# Fitting a minibinder to an acyl-CoA thioesterase

A phenylalanine stands on a helix next to a beta strand in our target, an acyl-CoA thioesterase from Prochlorococcus marinus. Helix, strand and nearby loops form the site for a 65-residue minibinder. All structures and binding outcomes here come from computation, with nothing measured.

Target sequence: MKSIKREDFLHLQRTVRFGDTDAAGVIHFHHLLRWCHEAWEESLENYGLQAVEIFPSSKDLAVDLSIALPIVHCEADFFSPIRISEKLAIELCPVRLDISSFEVQYKFQSDRSNVAVALIRHRSINPDTRSLCELPNKIHLWLESAAVNHGISSL

Starting binder: HRRRYRFIFRFPGDFFDFYDLLHLIYGVERRIKRYLRRDEKSSSASHERFRFDAESQELALEFYS

This is the structural model for those sequences.
């Protein structure tokens, strides 16, 4: 398990479409949250996780989801307006907080200028009891692979 | 220097899935827009900073006009 490079799952792109913009031109926060969540989903998929392993997708009786990852904190700062047809480069920096929690920082760039930053913190719970539980092992692996490798082998 | 506006909202609950949080944020943005329209001197306001925290049960928006 060593051929997956951080660039392959921590650097993503999104083109801003008409449906991403409000006709009044004011609603940026809920779109930014959606863009962050979609980038995280894409990061997991690029890493090799199937969406159905983490997120509910249907009432399939053969599928038993043992965890949920609700949002307990988020924040965002906007530095520049974001316009339709802009191509955004999105950099993810996931950080483990403890055995049940992690957060992801998102940097949004357009033409090498930072246009926004965001942070979303997730907590793992059992969806039936709503009590805290340990992060899924595949999320632990994703977090470990996302950490900056710190080869101590260079002298 | 531009005038800063800050709105703080409190809400019940201890965690939100993605869609619940989106719905909450959308509702808050609609209320802010209604408030600003009543003050006809408000120009095009943009959200510049957002914060949501389930433990403190606060949602805050900060913008300039």
């Amino acid at each position: 398990m060593k051929s997956i490079k951080r660039e392959d799952f921590l650097h993503l792109q999104r083109t801003v479409r008409f449906g991403d913009t409000d006709a009044a031109g004011v609603i940026h926060f809920h779109h930014l949250l959606r863009w962050c969540h979609e980038a995280w989903e894409e990061s997991l998929e690029n890493y090799g996780l199937q969406a159905v392993e983490i997120f509910p997708s249907s009432k399939d009786l053969a599928v038993d989801l043992s965890i949920a990852l609700p949002i307990v904190h988020c924040e965002a700062d906007f530095f520049s307006p974001i316009r339709i047809s802009e191509k955004l480069a999105i950099e993810l920096c996931p950080v483990r907080l403890d055995i049940s929690s992690f957060e992801v920082q998102y940097k949004f760039q357009s033409d090498r200028s930072n246009v926004a930053v965001a942070l979303i913190r997730h907590r793992s719970i059992n969806p039936d009891t709503r009590s805290l539980c340990e992060l899924p092992n595949k999320i632990h692996l994703w977090l470990e692979s996302a950490a900056v490798n710190h080869g101590i082998s260079s002298l | 220097h531009r005038r800063r506006y800050r709105f703080i909202f409190r809400f019940p609950g201890d965690f939100f899935d993605f869609y619940d949080l989106l719905h909450l944020i959308y509702g808050v943005e609609r209320r802010i827009k209604r408030y600003l329209r009543r003050d006809e001197k408000s120009s095009s306001a943009s959200h510049e900073r957002f914060r949501f925290d389930a433990e403190s049960q606060e949602l805050a928006l900060e913008f300039y006009s």

That phenylalanine is the target's F29. The binder's first helix lies against the target's H30, L33, R34 and H37, while its second strand pairs with the target's strand from V72 to F78. Each trial mutates the incumbent, the best design so far, and is compared with it.

## Trial 1

What does A45->P + E48->A do to the binder's predicted binding?

Result: It leaves binding essentially unchanged, so the starting design stays. In a binder loop, the new proline only grazes the target's P81. On the second strand, alanine keeps position 48's backbone hydrogen bond to the target's F78 and also rests against that residue. A backbone bond needs no particular side chain, which may explain the tolerance.

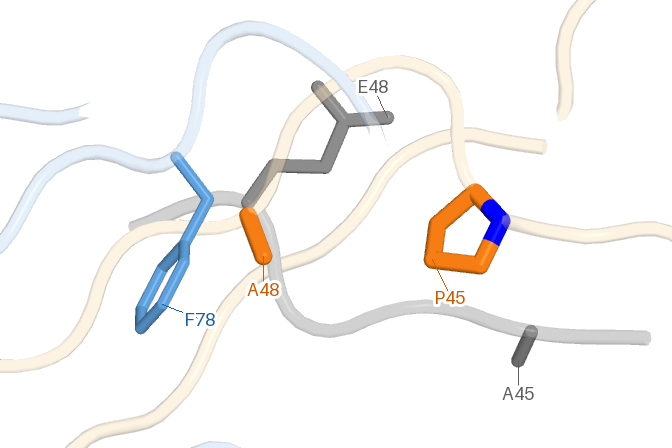
E48->A and A45->P with the target's F78, showing old side chains in gray, new ones in orange and target residues in blue. Throughout, dashed lines are the polar contacts of just the one model drawn; the text goes by what most predictions agree on, which may be fewer bonds.

## Trial 2

Does predicted binding rise after D14->M + R49->H?

Result: No, it falls. The binder's R49 forms a salt bridge with the target's D77, whereas histidine, shorter and mostly neutral, makes no lasting contact. Loop position 14 loses its faint touch on the target's R130. The pose shifts: the binder's R3 takes over D77, and the backbone bond to the target's F78 disappears. Losing R49 is a plausible cause, but neither mutation is tested alone.

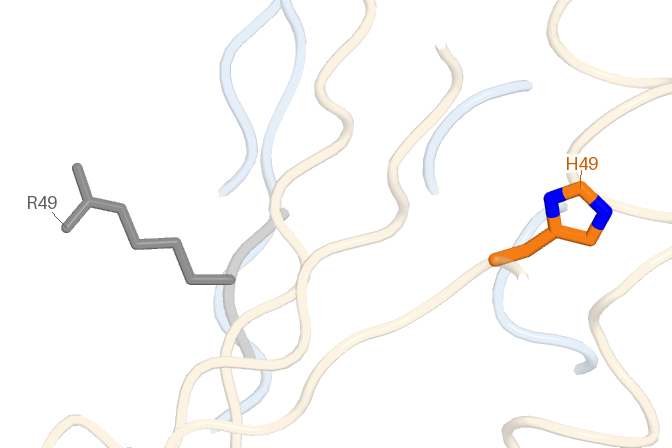
R49->H, with the old binder laid onto the new pose and no target residue near enough to draw.

## Trial 3

Is the binder predicted to bind better with I25->L?

Result: No, about the same. This position on the binder's first helix trades contact with the target's H30 for L33, and the binder's F50 touches more of the target's strand. Leucine matches isoleucine in size and greasiness, so it probably fills the space equally well.

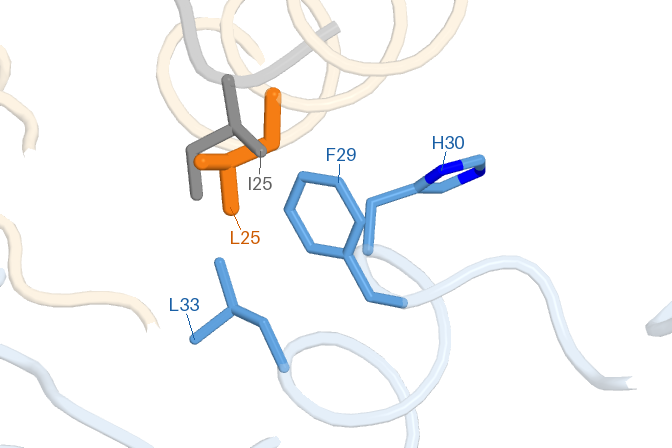
I25->L with the target's F29, H30 and L33.

## Trial 4

How does F50->R affect binding?

Result: It is predicted to impair binding severely. In the incumbent, this ring on the binder's second strand nestles against the target's F29 and C74, while its backbone bonds to the target's A76. With arginine, no reliable pose emerges, so there are no new contacts to read. The likely problem is a charge placed where a hydrophobic ring fits between the target's helix and strand.

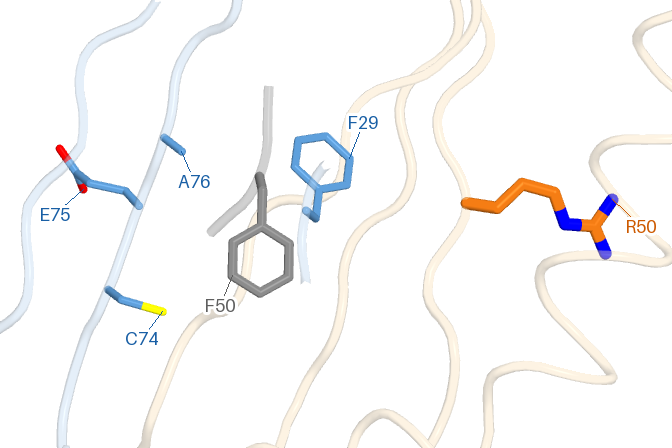
F50->R, laid onto the earlier design's pose, with the target's F29, C74, E75 and A76.

## Trial 5

Does predicted binding go up after H47->Y?

Result: Yes, it rises, and this variant becomes the incumbent. Histidine on the binder's second strand only brushes the target's F78, but tyrosine lies against both F78 and F29. The larger ring appears to bridge these aromatic residues, outweighing contacts lost by the binder's L22 and F52.

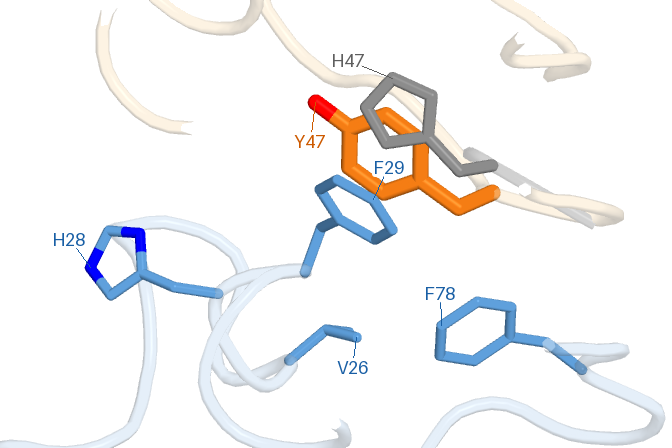
H47->Y with the target's V26, H28, F29 and F78.

## Trial 6

Does the binder bind the target better with E48->V?

Result: No, the prediction is about the same, and the Y47 design stays. Valine suits a beta strand and preserves the backbone hydrogen bond to the target's F78. As in trial 1, the glutamate's charge seems dispensable.

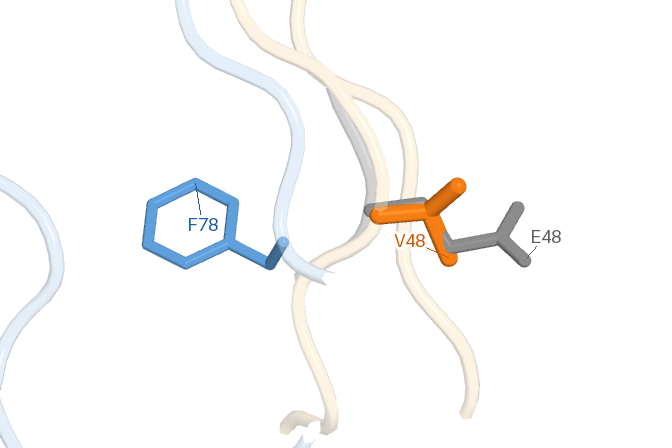
E48->V with the target's F78.

## Trial 7

What does L21->A + I25->Y do to binding?

Result: It greatly impairs predicted binding. On the binder's first helix, L21 touches the target's I71, which alanine no longer reaches. Tyrosine at 25 keeps isoleucine's contacts with the target's F29 and H30, but the binder's Y47 and F50 both lose F29. A gap at 21, crowding at 25, or both could be responsible.

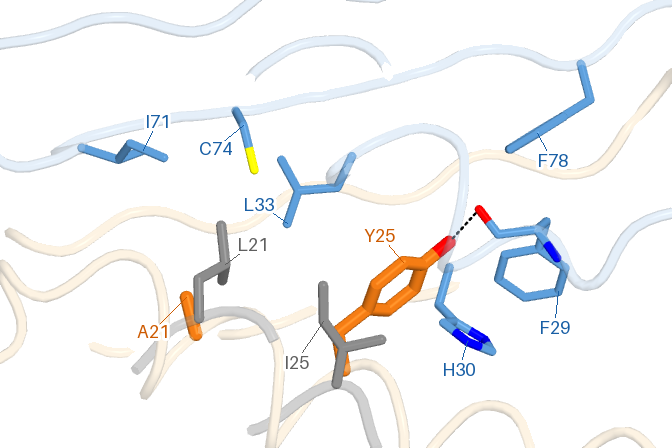
I25->Y and L21->A with the target's F29, H30, L33 and I71.

## Trial 8

Does predicted binding rise after S46->D?

Result: No, it stays flat. Neither serine nor aspartate at this spot on the binder's second strand holds a contact with the target, so the added charge probably has little to act on. A hydrogen bond appears between the binder's K33 and the target's H28, without evident benefit.

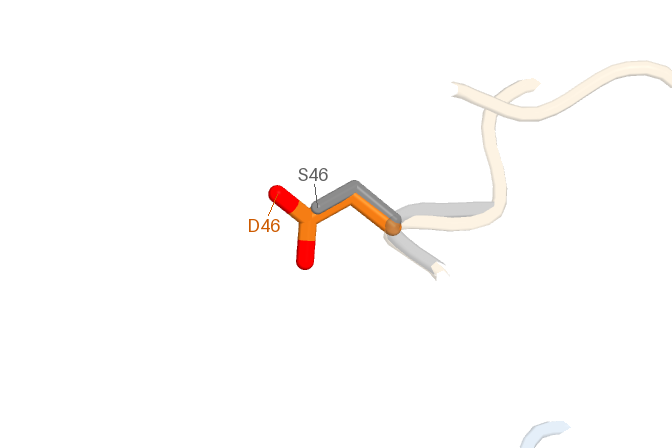
S46->D, with no target residue near enough to draw.

## Trial 9

Is the binder expected to bind better with F16->M + F52->M?

Result: No, far worse. The binder's loop position 16 keeps its backbone bond to the target's I71. At strand position 52, methionine retains the hydrogen bonds and contacts with the target's H73 and C74, but loses phenylalanine's contact with I71. A flexible chain may fill this space less well than a flat ring, although removing the ring at 16 could also contribute.

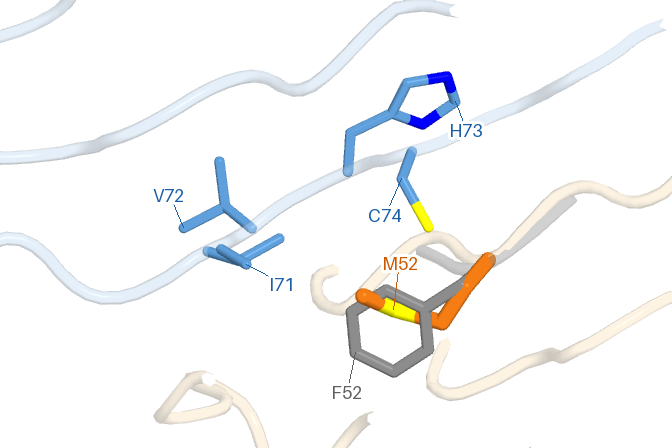
F52->M with the target's I71, V72, H73 and C74.

## Trial 10

What effect does S44->M + F52->N have on binding?

Result: It is predicted to weaken binding sharply, and no trustworthy pose is found. In the incumbent, the binder's loop residue S44 only skims the target's A24, whereas F52 sits against the target's I71, H73 and C74. Small, polar asparagine seems a poor substitute there, but its effect cannot be separated from methionine's.

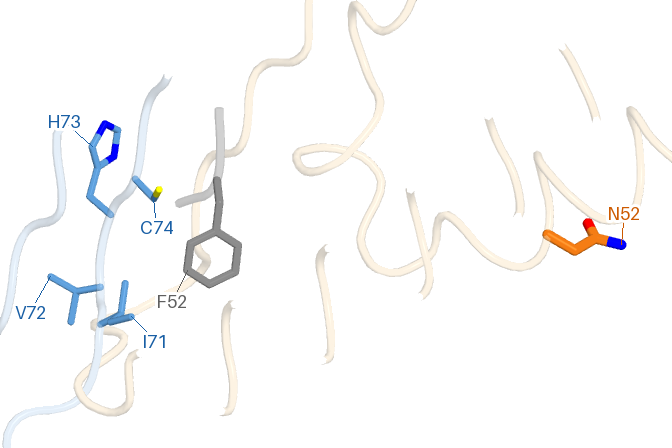
F52->N, laid onto the earlier design's pose, with the target's I71, V72, H73 and C74.

## Trial 11

Does predicted binding increase after F15->D?

Result: No, it holds level. Phenylalanine in this binder loop leans on the target's P70, I125 and R130. Aspartate gives up P70 and I125 but forms salt bridges with the target's R123 and R130. Charge pairing apparently makes up for the lost hydrophobic contact.

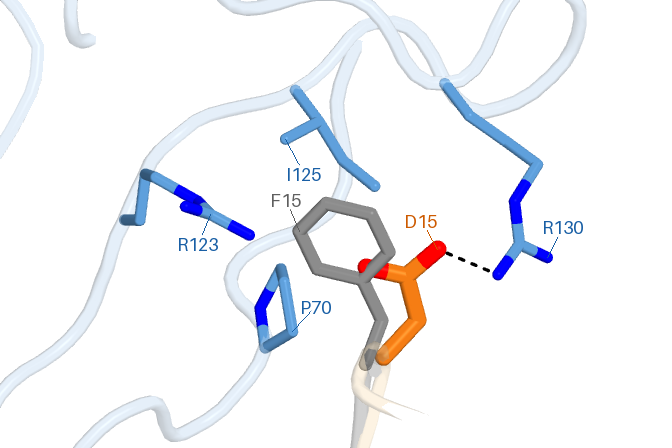
F15->D with the target's P70, R123, I125 and R130.

## Trial 12

Does the binder bind better with L21->I + E29->I?

Result: No, it is predicted to bind worse. On the binder's first helix, isoleucine at 21 still touches the target's I71. Isoleucine at 29 still touches the target's F29 but cannot make glutamate's hydrogen bond to the target's H30. The binder's Y47 also loses the target's F78. The missing bond may matter, as may adding beta-branched residues to a helix.

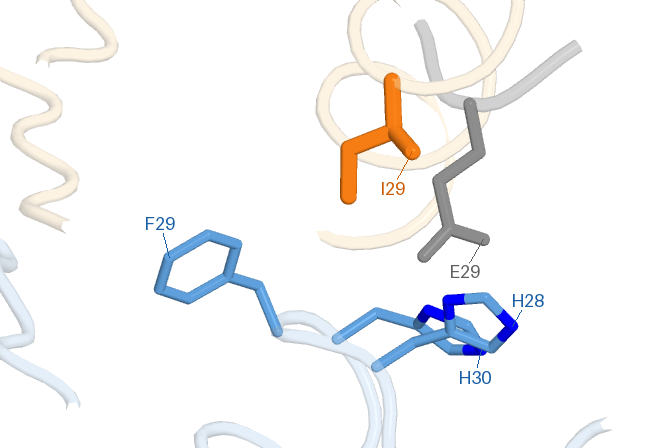
E29->I with the target's H28, F29 and H30.

## Trial 13

What does E48->Q + L61->Y do to predicted binding?

Result: It makes little difference. Glutamine keeps the backbone bond to the target's F78 and adds packing there. On the binder's third strand, tyrosine touches the target's F29 as leucine does. The binder's Y47 loses both aromatic partners, while its K33 gains polar contacts with the target's D22 and H28, so gains and losses may cancel.

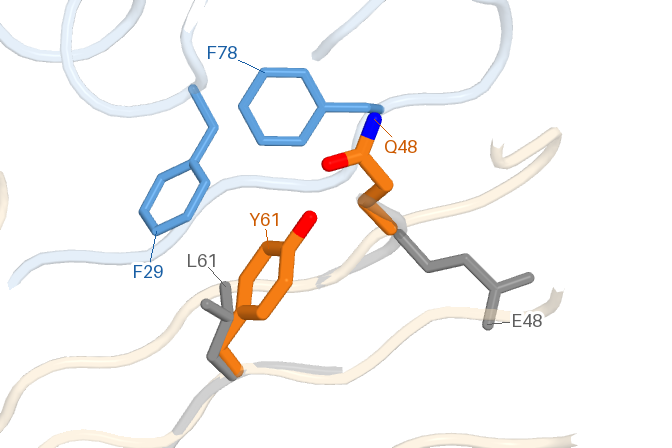
E48->Q and L61->Y with the target's F29 and F78.

## Trial 14

Does predicted binding rise after F18->I + L61->Q?

Result: No, it stays flat. On the binder's first helix, the smaller isoleucine keeps the target's H37 and I71 but lets go of L33 and R34. Glutamine at 61 hardly reaches the target's F29, and the binder's Y47 trades F29 for a hydrogen bond to the target's D77. The contacts do not clearly explain why these losses cost so little.

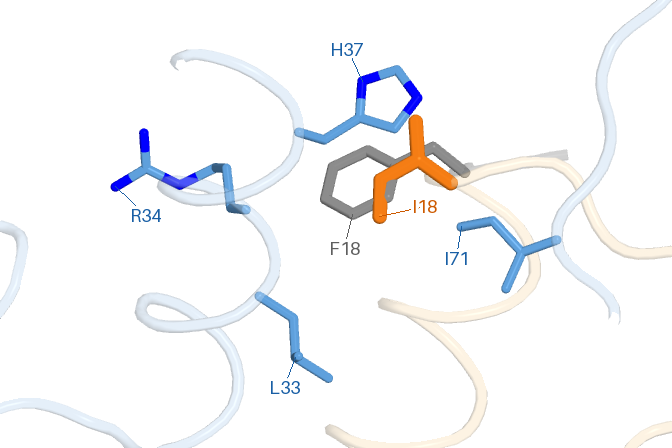
F18->I with the target's L33, R34, H37 and I71.

## Trial 15

Is the binder predicted to bind better with S44->H + S46->D?

Result: Yes, better, and this variant becomes the incumbent. Where serine only skims the target's A24, histidine reaches from the binder's loop to hydrogen-bond with the target's D22 and rest against A24 and V26. D46 still has no steady partner and makes little difference alone in trial 8. The gain therefore probably comes from histidine, whose ring offers both a polar group and a packing surface.

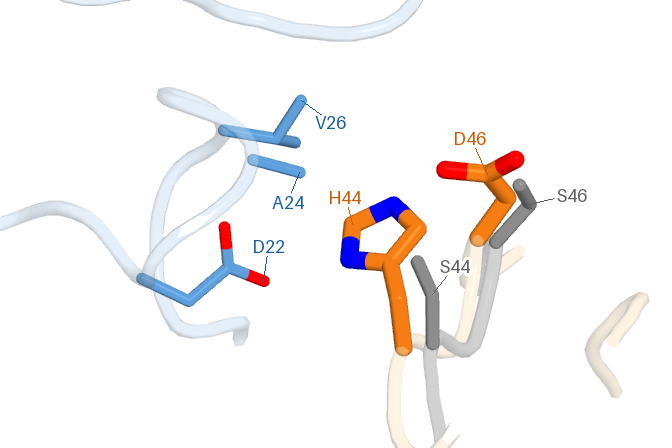
S44->H and S46->D with the target's D22, A24 and V26.

## Trial 16

What does E48->M + F52->I do to binding?

Result: It impairs predicted binding, so the incumbent stays. Methionine at 48 keeps its backbone bond and adds contact with the target's F29 and F78. Isoleucine at 52 keeps its backbone bonds but loses packing with the target's I71 and H73. The binder's Y47 and F50 also shed contacts. Since position 48 tolerates other substitutions, the missing ring at 52 is the likelier cause.

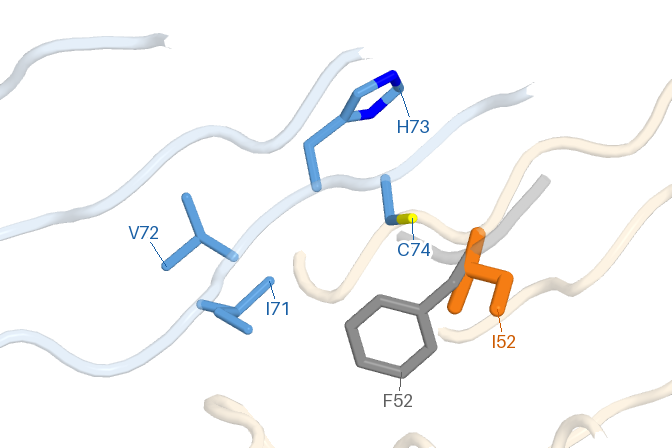
F52->I with the target's I71, V72, H73 and C74.

## What this target wants

The best design comes from trial 15 and carries S44->H + S46->D + H47->Y. It is predicted to bind far better than the start, with a confidently modelled interface.

Final binder: HRRRYRFIFRFPGDFFDFYDLLHLIYGVERRIKRYLRRDEKSSHADYERFRFDAESQELALEFYS

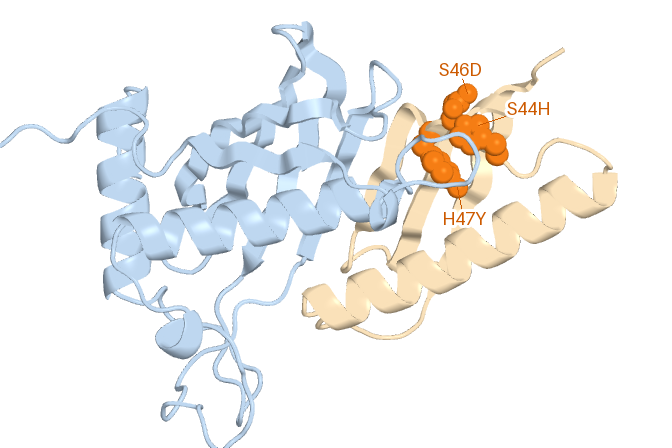
The final complex, with the target pale blue, the binder pale orange and side chains that differ from the start as orange spheres.

The predictions favor a binder strand paired with the target's V72 to F78 and lined with aromatic rings: Y47 against the target's F29 and F78, F50 against F29 and C74, and F52 against I71, H73 and C74. They also favor histidine at binder position 44, facing the target's D22, A24 and V26.

With less certainty, because the evidence comes largely from paired mutations, they favor medium hydrophobic side chains at binder positions 21 and 25, a hydrogen-bond partner at 29 for the target's H30, and a positive charge at 49 for the target's D77. Binder positions 15, 18, 46, 48 and 61 tolerate some variety.

The clearest thing to avoid is arginine in place of the binder's F50. Replacing its F52 with a nonaromatic residue also looks costly: every such variant is predicted to bind worse, though each carries a second mutation.